Side-chain swaps in a nanobody modelled against a cell-cycle regulation HIT-like protein

The starting design was a 116-residue nanobody directed at the cell-cycle regulation HIT-like protein of Candidatus Kinetoplastibacterium. Nothing was measured in a laboratory; all structures and effects were computational predictions.

Target sequence: MNDDCIFCKIIKKDLPAKIVFEDKEFIVFCDKNPIAKLHLLLVTRTHIESLQNISNNDSEWLGRMISIIPKLAIDNGCKDGFRIVSNAGINSGQEVPHLHFHILGGRDLHRKML

Starting nanobody: QVQLVESGGGLVQPGGRLRLSCAASGFTFSLYSMQWYRQSPGTERELVAAIISSGKRTDYGDSVKGRFTISRDNAKTTVYLEMNSLKPEDTATYYCSARRLIIQYWGRGTQVTVSS

Predicted starting complex, target first:
């Protein structure tokens, strides 16, 4: 068993997290070290390393995943806008090799990324 | 405030070795992934090596695999690049970089020159 993944540990409730939403396919929790007023992590319950591991066969559940985001952002005070980021692979800056989207919102969104 | 200061560059003969250091300050180092990039005049900056915040995963550019090793010491807020079996093609300015999602910081660079 590969129990080295911190997101898998959070899903199993072996590590604490502030959970905002969860269902049979996905879990959403607050980033422990936010870089914006809203910083949520939308995570697949199945351990999938990144978008690099996705194919056309995954389109239906990926659609369900993305469809969660607008309501999450609005319900958490970001009706005026939000940013979605997913880093795939270490060269992109992916820290945890478990597919997730960062949902960032608030007036203090960083503008340093090019 | 934020500083990344590279050191350890210099002139070395082919087949030689160097160790670069990048001392970081002004941010929470343990939350950032770290990278080494390099650039020769007239070329685009290229990724040499990357290491995640915990130090447990690394990756390398194809041209340096097996010869270079990236490591970090979170207690000393420092990232290192061990460079072995140096070739003239490794001649470049080497830049330290720190990345946290959409945030990225750069050092000023240190020169490495490999020539006979």
């Amino acid at each position: 068993m590969n129990d080295d993944c911190i997101f898998c540990k959070i899903i199993k409730k072996d590590l604490p997290a502030k959970i905002v939403f969860e269902d049979k396919e996905f879990i959403v929790f607050c980033d422990k070290n936010p870089i914006a007023k809203l910083h949520l992590l939308l995570v697949t319950r199945t351990h999938i390393e990144s978008l690099q591991n996705i194919s056309n066969n995954d389109s239906e559940w990926l659609g369900r995943m993305i469809s969660i985001i607008p309501k999450l952002a609005i319900d958490n005070g970001c009706k005026d806008g939000f940013r979605i980021v997913s880093n795939a692979g270490i060269n992109s800056g992916q820290e945890v090799p478990h597919l997730h989207f960062h949902i960032l919102g608030g007036r203090d969104l960083h503008r340093k990324m090019l | 405030q934020v500083q990344l200061v590279e050191s350890g560059g210099g002139l070395v003969q082919p087949g030689g070795r160097l160790r670069l250091s990048c001392a970081a300050s002004g941010f929470t180092f343990s939350l950032y992934s770290m990278q080494w990039y390099r650039q020769s005049p007239g070329t685009e900056r290229e990724l040499v090596a990357a290491i995640i915040s915990s130090g447990k995963r690394t990756d390398y550019g194809d041209s340096v695999k097996g010869r270079f090793t990236i490591s970090r010491d979170n207690a000393k807020t420092t990232v290192y690049l061990e460079m072995n079996s140096l070739k003239p093609e490794d001649t470049a300015t080497y830049y330290c970089s720190a990345r946290r999602l959409i945030i990225q910081y750069w050092g000023r660079g240190t020169q490495v020159t490999v020539s006979s």

Numbering ran sequentially along each chain rather than by an antibody scheme. The binder's CDR3 placed L101 against target I35, V85, H102 and L104, with binder I102 and I103 also on that I35 and binder R100 salt-bridged to target D31. CDR2 lay along target I90, E95 and P97. At the margins, binder L31 rested on target N33 and framework L47 on target N91. Each mutant was made from, and compared with, the best design so far, termed the parent sequence. Its swaps were kept only if predicted binding improved.

Mutant 1. I52N/S53R/L101E was a predicted loser for binding the target. In CDR2, I52 had packed against target I90 and E95, while S53 hydrogen-bonded to that glutamate. The mutant could not be placed reliably, leaving its contacts unknown. Putting a carboxylate into the largely nonpolar site of L101 was plausibly costly, but the three swaps were not separated.

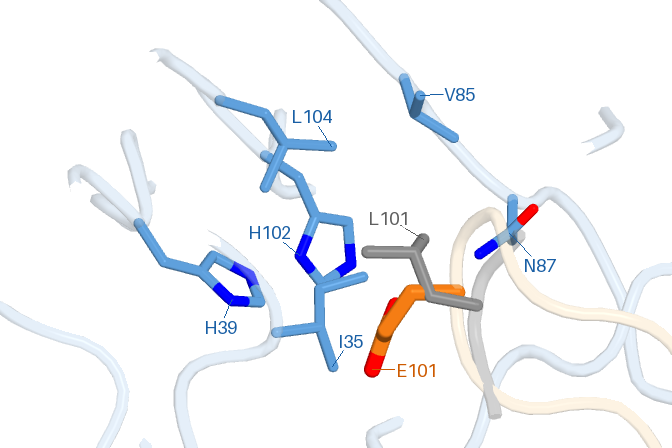
L101E, with the old side chain in gray, the new one in orange, and target I35, V85, H102 and L104 among the residues in blue. In every panel, a dashed line is a polar contact in that particular model; the text follows the consensus of the predictions, so the two can differ.

Mutant 2. A50Y/R100Q yielded a looser predicted binder, with no dependable docking arrangement. Binder A50, in CDR2, had only grazed target I90, and tyrosine may have been too large there. Glutamine also removed the charge with which R100 had paired with target D31. Either swap could have been responsible.

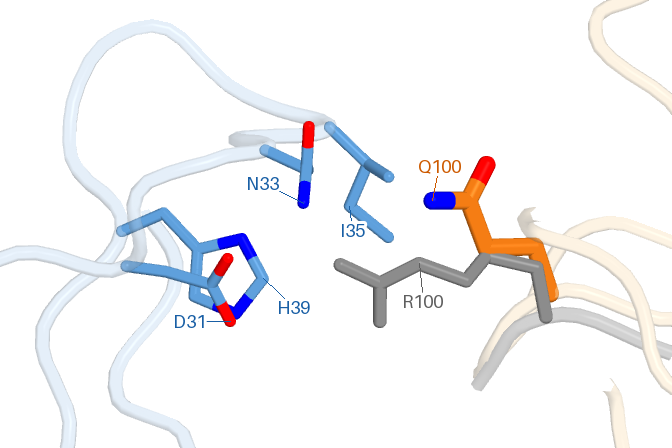
R100Q with target D31, N33, I35 and H39.

Mutant 3. With S53G, predicted binding suffered. The serine had engaged target E95 through both backbone and side chain, and without it the complex was no longer confidently modelled. Because this swap stood alone, it suggested that the hydroxyl helped to hold the glutamate, although glycine may also have made CDR2 too flexible.

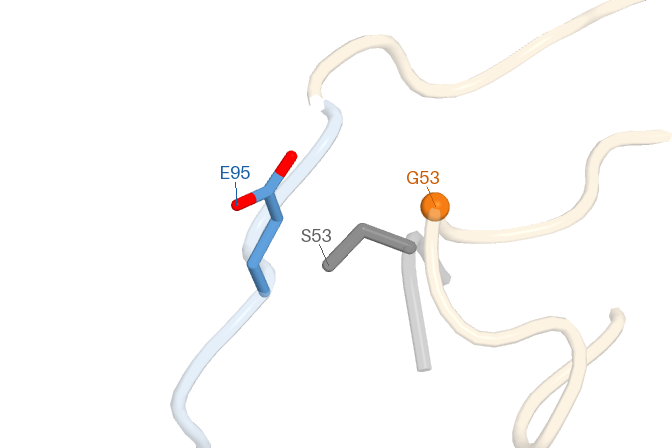
S53G with target E95.

Mutant 4. In terms of predicted binding, L101Y was a step backward from the parent sequence. Leucine had sat between target I35 and the strand residues V85, H102 and L104, whereas the tyrosine mutant found no convincing placement. The site probably could not accommodate a large, rigid ring tipped with a hydroxyl.

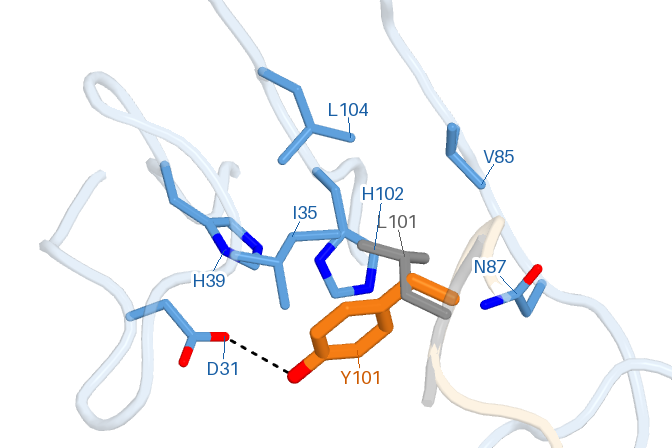
L101Y with target I35, H39, V85, H102 and L104.

Mutant 5. S33F/I52T/I103D gave a computed affinity that was roughly conserved, and the swaps were not kept. In CDR1, S33 had merely brushed target G93 and E95, whereas phenylalanine packed on target I90 and G93. Binder T52 retained target I90 but not E95, and binder D103 gave up the packing on target I35. Gains and losses may have cancelled.

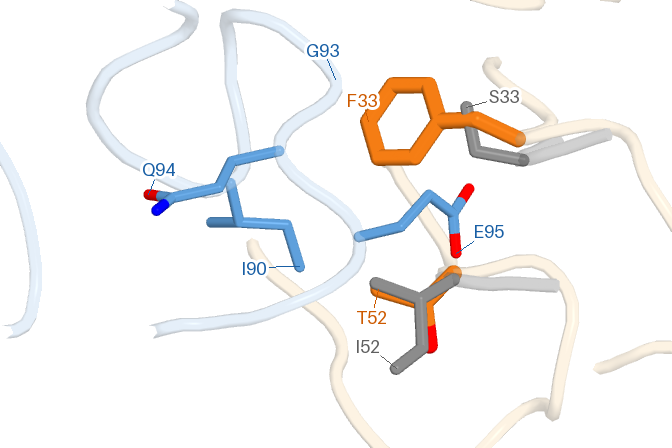
S33F and I52T with target I90, G93, Q94 and E95.

Mutant 6. When I52T/R99I was introduced, the complex was predicted to be tighter, and this mutant became the parent sequence. Binder T52 again packed only on target I90. In CDR3, R99 had hardly reached target N91 and S92, whereas isoleucine settled against target G93, whose lack of a side chain can let a nonpolar group approach closely. Hydrogen bonds appeared from binder S33 to target E95, from binder Q35 to the target N91 backbone, and from the binder L101 backbone to target N87. These apparently outweighed the loss of the R100 salt bridge and of I103 packing on target I35. Neither swap was tested alone.

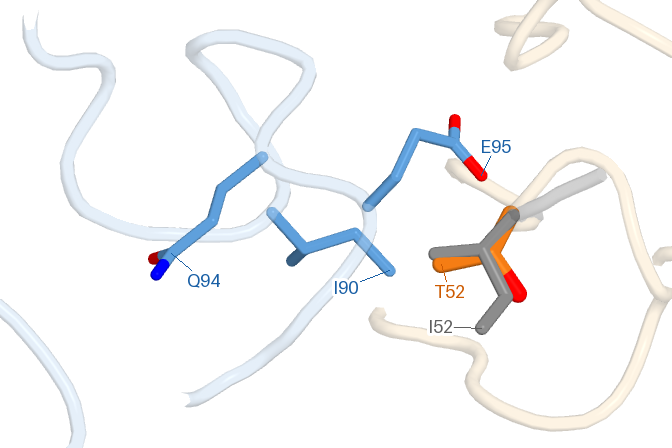
I52T with target I90, Q94 and E95.

Mutant 7. A50Y/R100F was a heavy loser in predicted binding, and no reliable complex emerged. In the parent sequence, A50 packed on target I90, while R100 lay against target I35 and hydrogen-bonded to the target N33 backbone. Phenylalanine could not supply that side-chain bond. Both mutants carrying A50Y had lost their placement, consistent with crowding, but both had also lost R100.

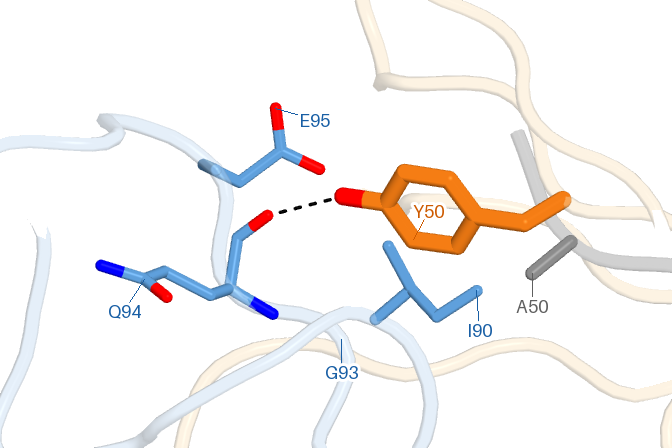
A50Y with target I90, G93, Q94 and E95.

Mutant 8. L31Q/S54R/R100Q yielded a looser binder in the prediction. Binder Q31 kept the leucine's packing on target N33 and added a hydrogen bond, while R54, like the serine before it, only skimmed target E95. Binder Q100 stayed on target I35 but lost the bond to the target N33 backbone, and binder I102 slipped off that I35. The new bond seemingly did not compensate.

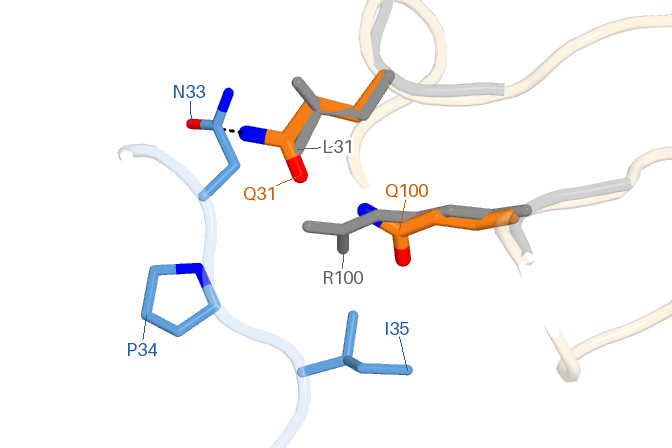
R100Q and L31Q with target N33, P34 and I35.

Mutant 9. With S33G/D59N/I103F, predicted binding improved, and all three swaps passed into the parent sequence. Binder G33 kept the backbone bond to target E95 while giving up the serine's side-chain bond. In CDR2, N59 still packed on target I90 and gained a hydrogen bond to target N91, in keeping with an amide's ability to donate as well as accept. Binder I103 had only just reached target K112, whereas the larger phenylalanine packed on target I35, which R100 ceased to touch. Credit could not be divided among the swaps.

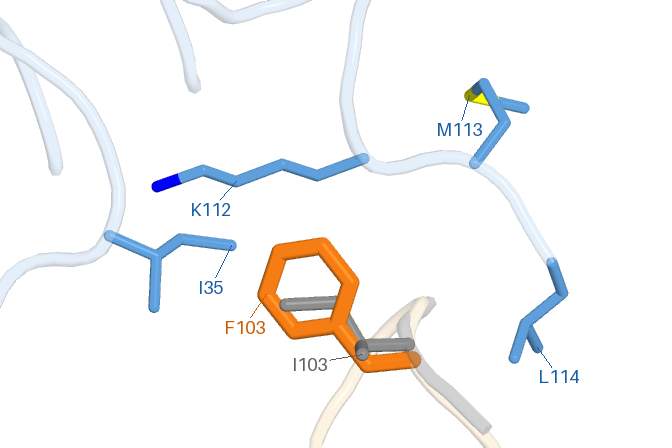
I103F with target I35, K112, M113 and L114.

Mutant 10. In terms of predicted binding, L101I was an improvement over the parent sequence and was carried forward. Isoleucine kept the packing on target I35 and H102 and the backbone bond to target N87, but no longer reached target V85 or L104. The contacts alone did not explain the gain. A nonpolar side chain branched close to the backbone may have fitted better or steadied the loop.

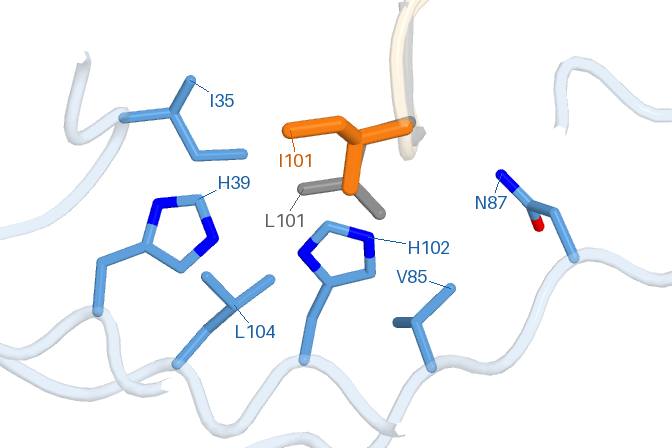
L101I with target I35, V85, N87, H102 and L104.

Mutant 11. N59D/I99R/F103I, which restored three starting residues, compromised the computed affinity. Binder D59 and I103 kept the contacts of the residues they replaced, including one between position 103 and target K112. R99 traded packing on target G93 for a bond to the target S92 backbone. Binder R100 regained its salt bridge and binder Q104 met target L114, but binder Q35 lost its bond to target N91, and binder I102 left target I35 and M113. The salt bridge apparently could not offset these losses.

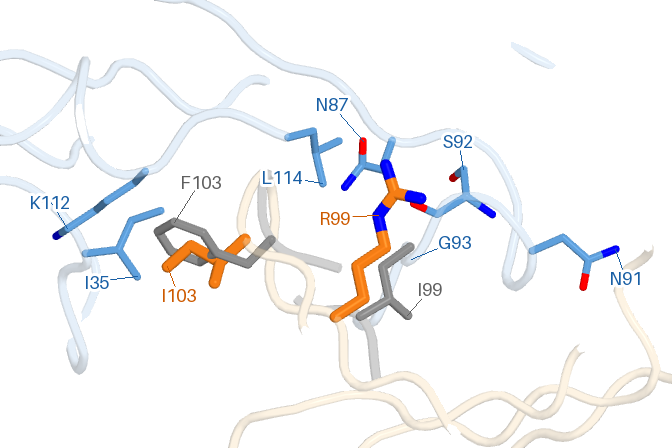
I99R and F103I with target I35, N91, S92, G93 and K112.

Mutant 12. When I99T was introduced, the modelled complex was weaker. Isoleucine had packed on target S92 and G93, whereas the smaller, more polar threonine made only glancing contact with G93. The bond from binder Q35 to the target N91 backbone also disappeared. This single swap suggested that isoleucine both covered the surface and supported the neighbouring bond.

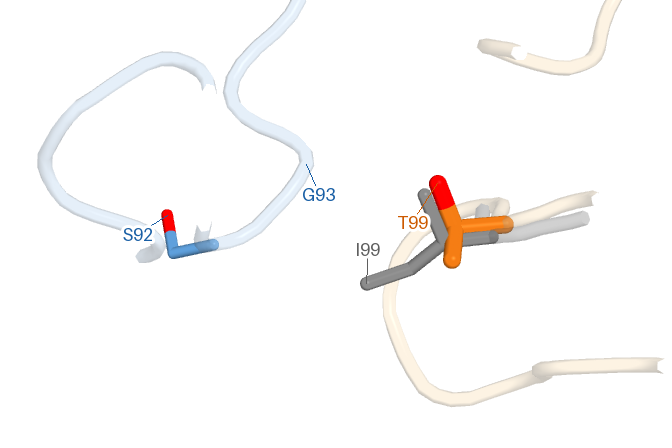
I99T with target S92 and G93.

Mutant 13. I101V was about neutral for predicted binding and was not retained. Valine reproduced the packing on target I35 and H102 and the backbone bond to target N87, while binder Q104 picked up target L114. The extra carbon of isoleucine thus seemed dispensable, provided the side chain remained nonpolar and beta-branched.

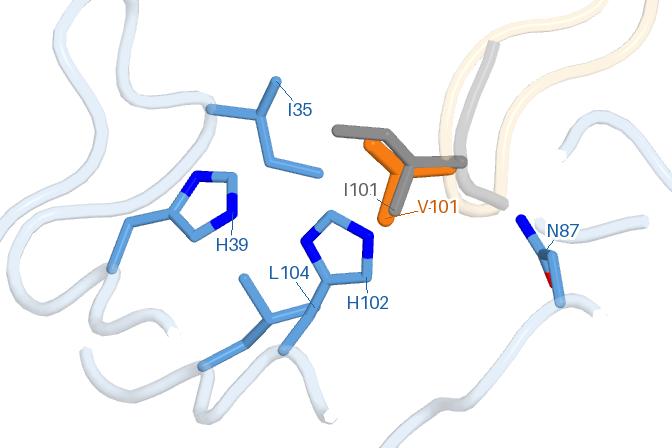
I101V with target I35, H39, N87, H102 and L104.

Mutant 14. I101L/I102L yielded a far looser predicted binder. Binder L101 again reached target V85 and L104. Binder L102 kept target V85 and M113 and exchanged target I35 for R83, forming a backbone-to-backbone bond with target L114, which binder Q104 also touched. These added contacts did not account for the decline. Reversing L101I probably contributed, and losing beta-branching at both neighbouring positions may have altered CDR3 unfavorably.

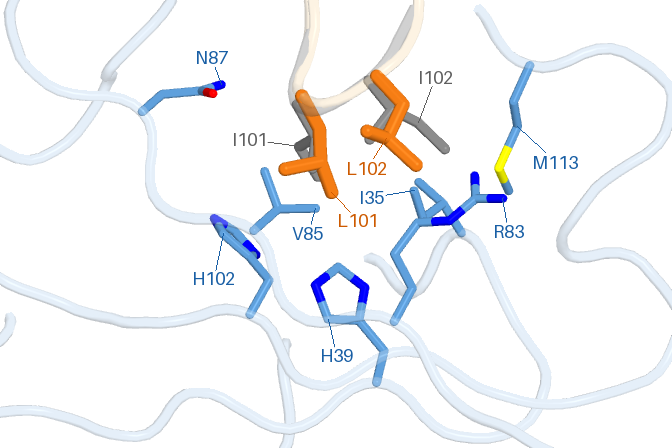
I101L and I102L with target I35, R83, V85, H102 and M113.

Mutant 15. With S53R/I101T/F103Y, predicted binding suffered. Binder R53 kept the backbone bond to target E95, but simply packed against it in place of the serine's side-chain bond and formed no salt bridge. T101 preserved the isoleucine's contacts while bringing a hydroxyl into a largely nonpolar site. Y103 held target I35 but lost K112, and R100 returned to that I35. Any of the swaps could have carried a cost.

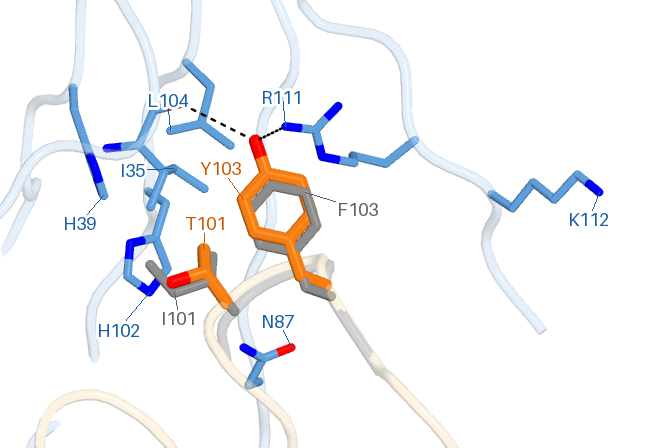
I101T and F103Y with target I35, N87, H102 and K112.

Mutant 16. In terms of predicted binding, N59D/I99N/I101L was a large step backward from the parent sequence. Binder D59 lost the bond to target N91, as did binder Q35, and N99 scarcely met target S92 and G93. L101 regained target V85 and L104 but lost its backbone bond to target N87. Although R100 packed on target I35 again, the hold on target N87 through G93 appeared broadly loosened.

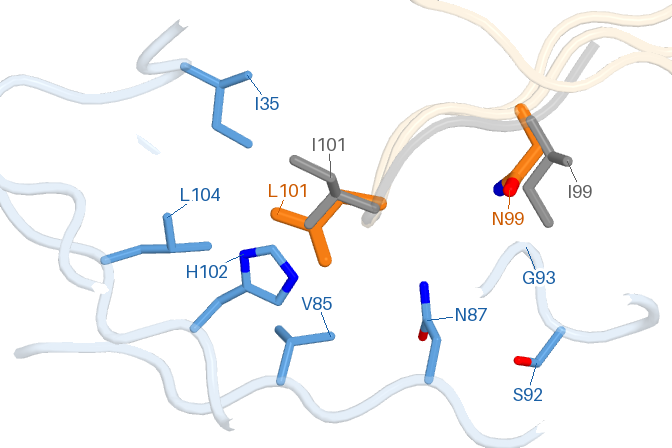
I101L and I99N with target I35, V85, N87, S92, G93 and H102.

Mutant 17. N59D/I101L/F103D severely compromised the computed affinity. Binder D59 again lacked the bond to target N91, while L101 made its wider contacts and kept the bond to target N87. Binder D103 abandoned target I35 and, despite its opposite charge, only grazed target K112. Binder I102 also left that I35, so reduced nonpolar cover there may have added to the other losses.

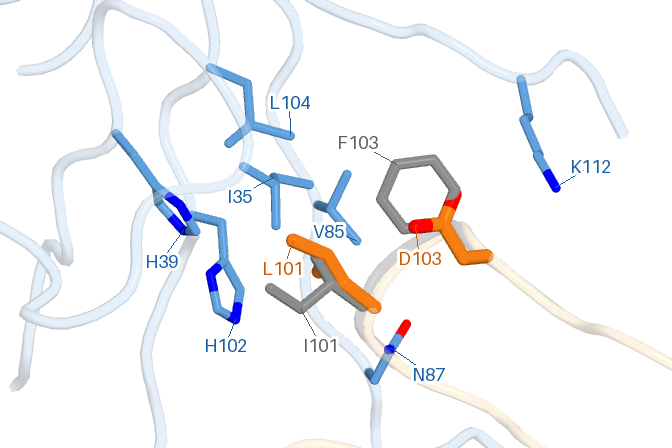
I101L and F103D with target I35, V85, H102, L104 and K112.

Mutant 18. When A50T/I101Q was introduced, the predicted complex was much weaker. Binder T50 extended the alanine's packing on target I90 to N91. Binder Q101 remained against target I35 and H102 and hydrogen-bonded to the histidine, but the backbone bond to target N87 was gone. A long polar side chain probably suited this site poorly, although crowding by T50 could not be excluded.

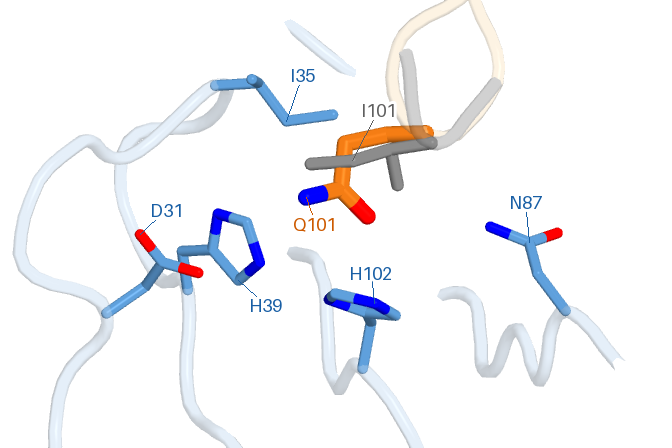
I101Q with target D31, I35, H39, N87 and H102.

Mutant 19. N59D/I99L/Q104P was predicted to lose heavily in binding the target. Binder L99 kept target G93 but not S92, and the bonds to target N91 from binder positions 35 and 59 both vanished, while R100 gained packing on target N33. Neither glutamine nor proline at binder position 104 touched the target consistently, so any proline effect presumably acted through loop shape.

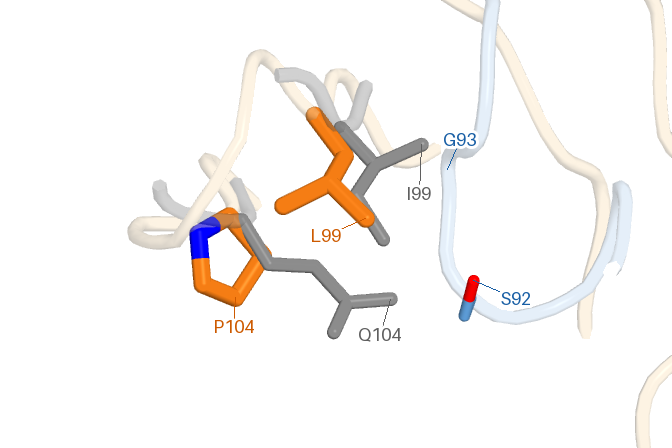
I99L and Q104P with target S92 and G93.

The best design overall was mutant 10, which carried S33G/I52T/D59N/R99I/L101I/I103F relative to the start. Its predicted binding was far better than that of the starting design, although the interface was modelled with only moderate confidence.

Final nanobody: QVQLVESGGGLVQPGGRLRLSCAASGFTFSLYGMQWYRQSPGTERELVAAITSSGKRTNYGDSVKGRFTISRDNAKTTVYLEMNSLKPEDTATYYCSAIRIIFQYWGRGTQVTVSS

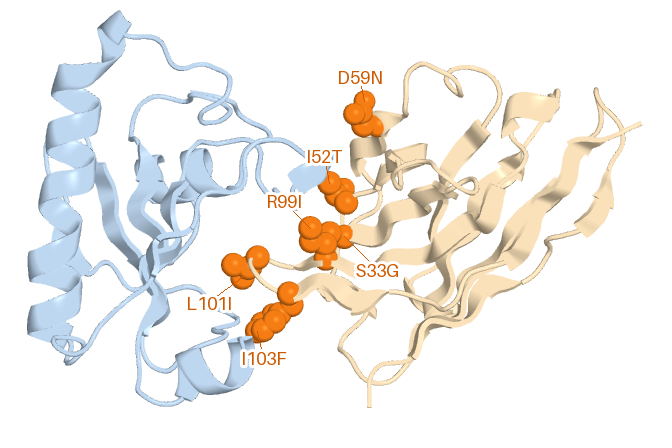
The whole final complex, with the target in pale blue, the binder in pale orange, and side chains that differ from the start as orange spheres.

Against this target, the predictions favored a CDR3 with well-fitted nonpolar side chains. Single swaps gave the firmest evidence. Binder position 101 preferred isoleucine or valine against target I35 and H102, with its backbone bonded to target N87. Position 99 preferred isoleucine over target S92 and G93, and every replacement coincided with loss of the bond from binder Q35 to target N91. Position 53 preferred serine to glycine beside target E95.

Support for the other positions came only from combined swaps. The favored arrangement had binder I102 and F103 covering target I35 and reaching target M113 and K112, respectively, with binder R100 bonded to the target N33 backbone. In CDR2, small A50 and T52 lay against target I90, and N59 bonded to target N91.

The predictions argued against tyrosine or leucine at binder position 101 and threonine at 99. With less certainty, they disfavored polar or charged residues at either position, larger residues at 50, and aspartate at 59. The salt bridge to target D31 appeared dispensable, and reaching more of the target did not by itself improve predicted binding.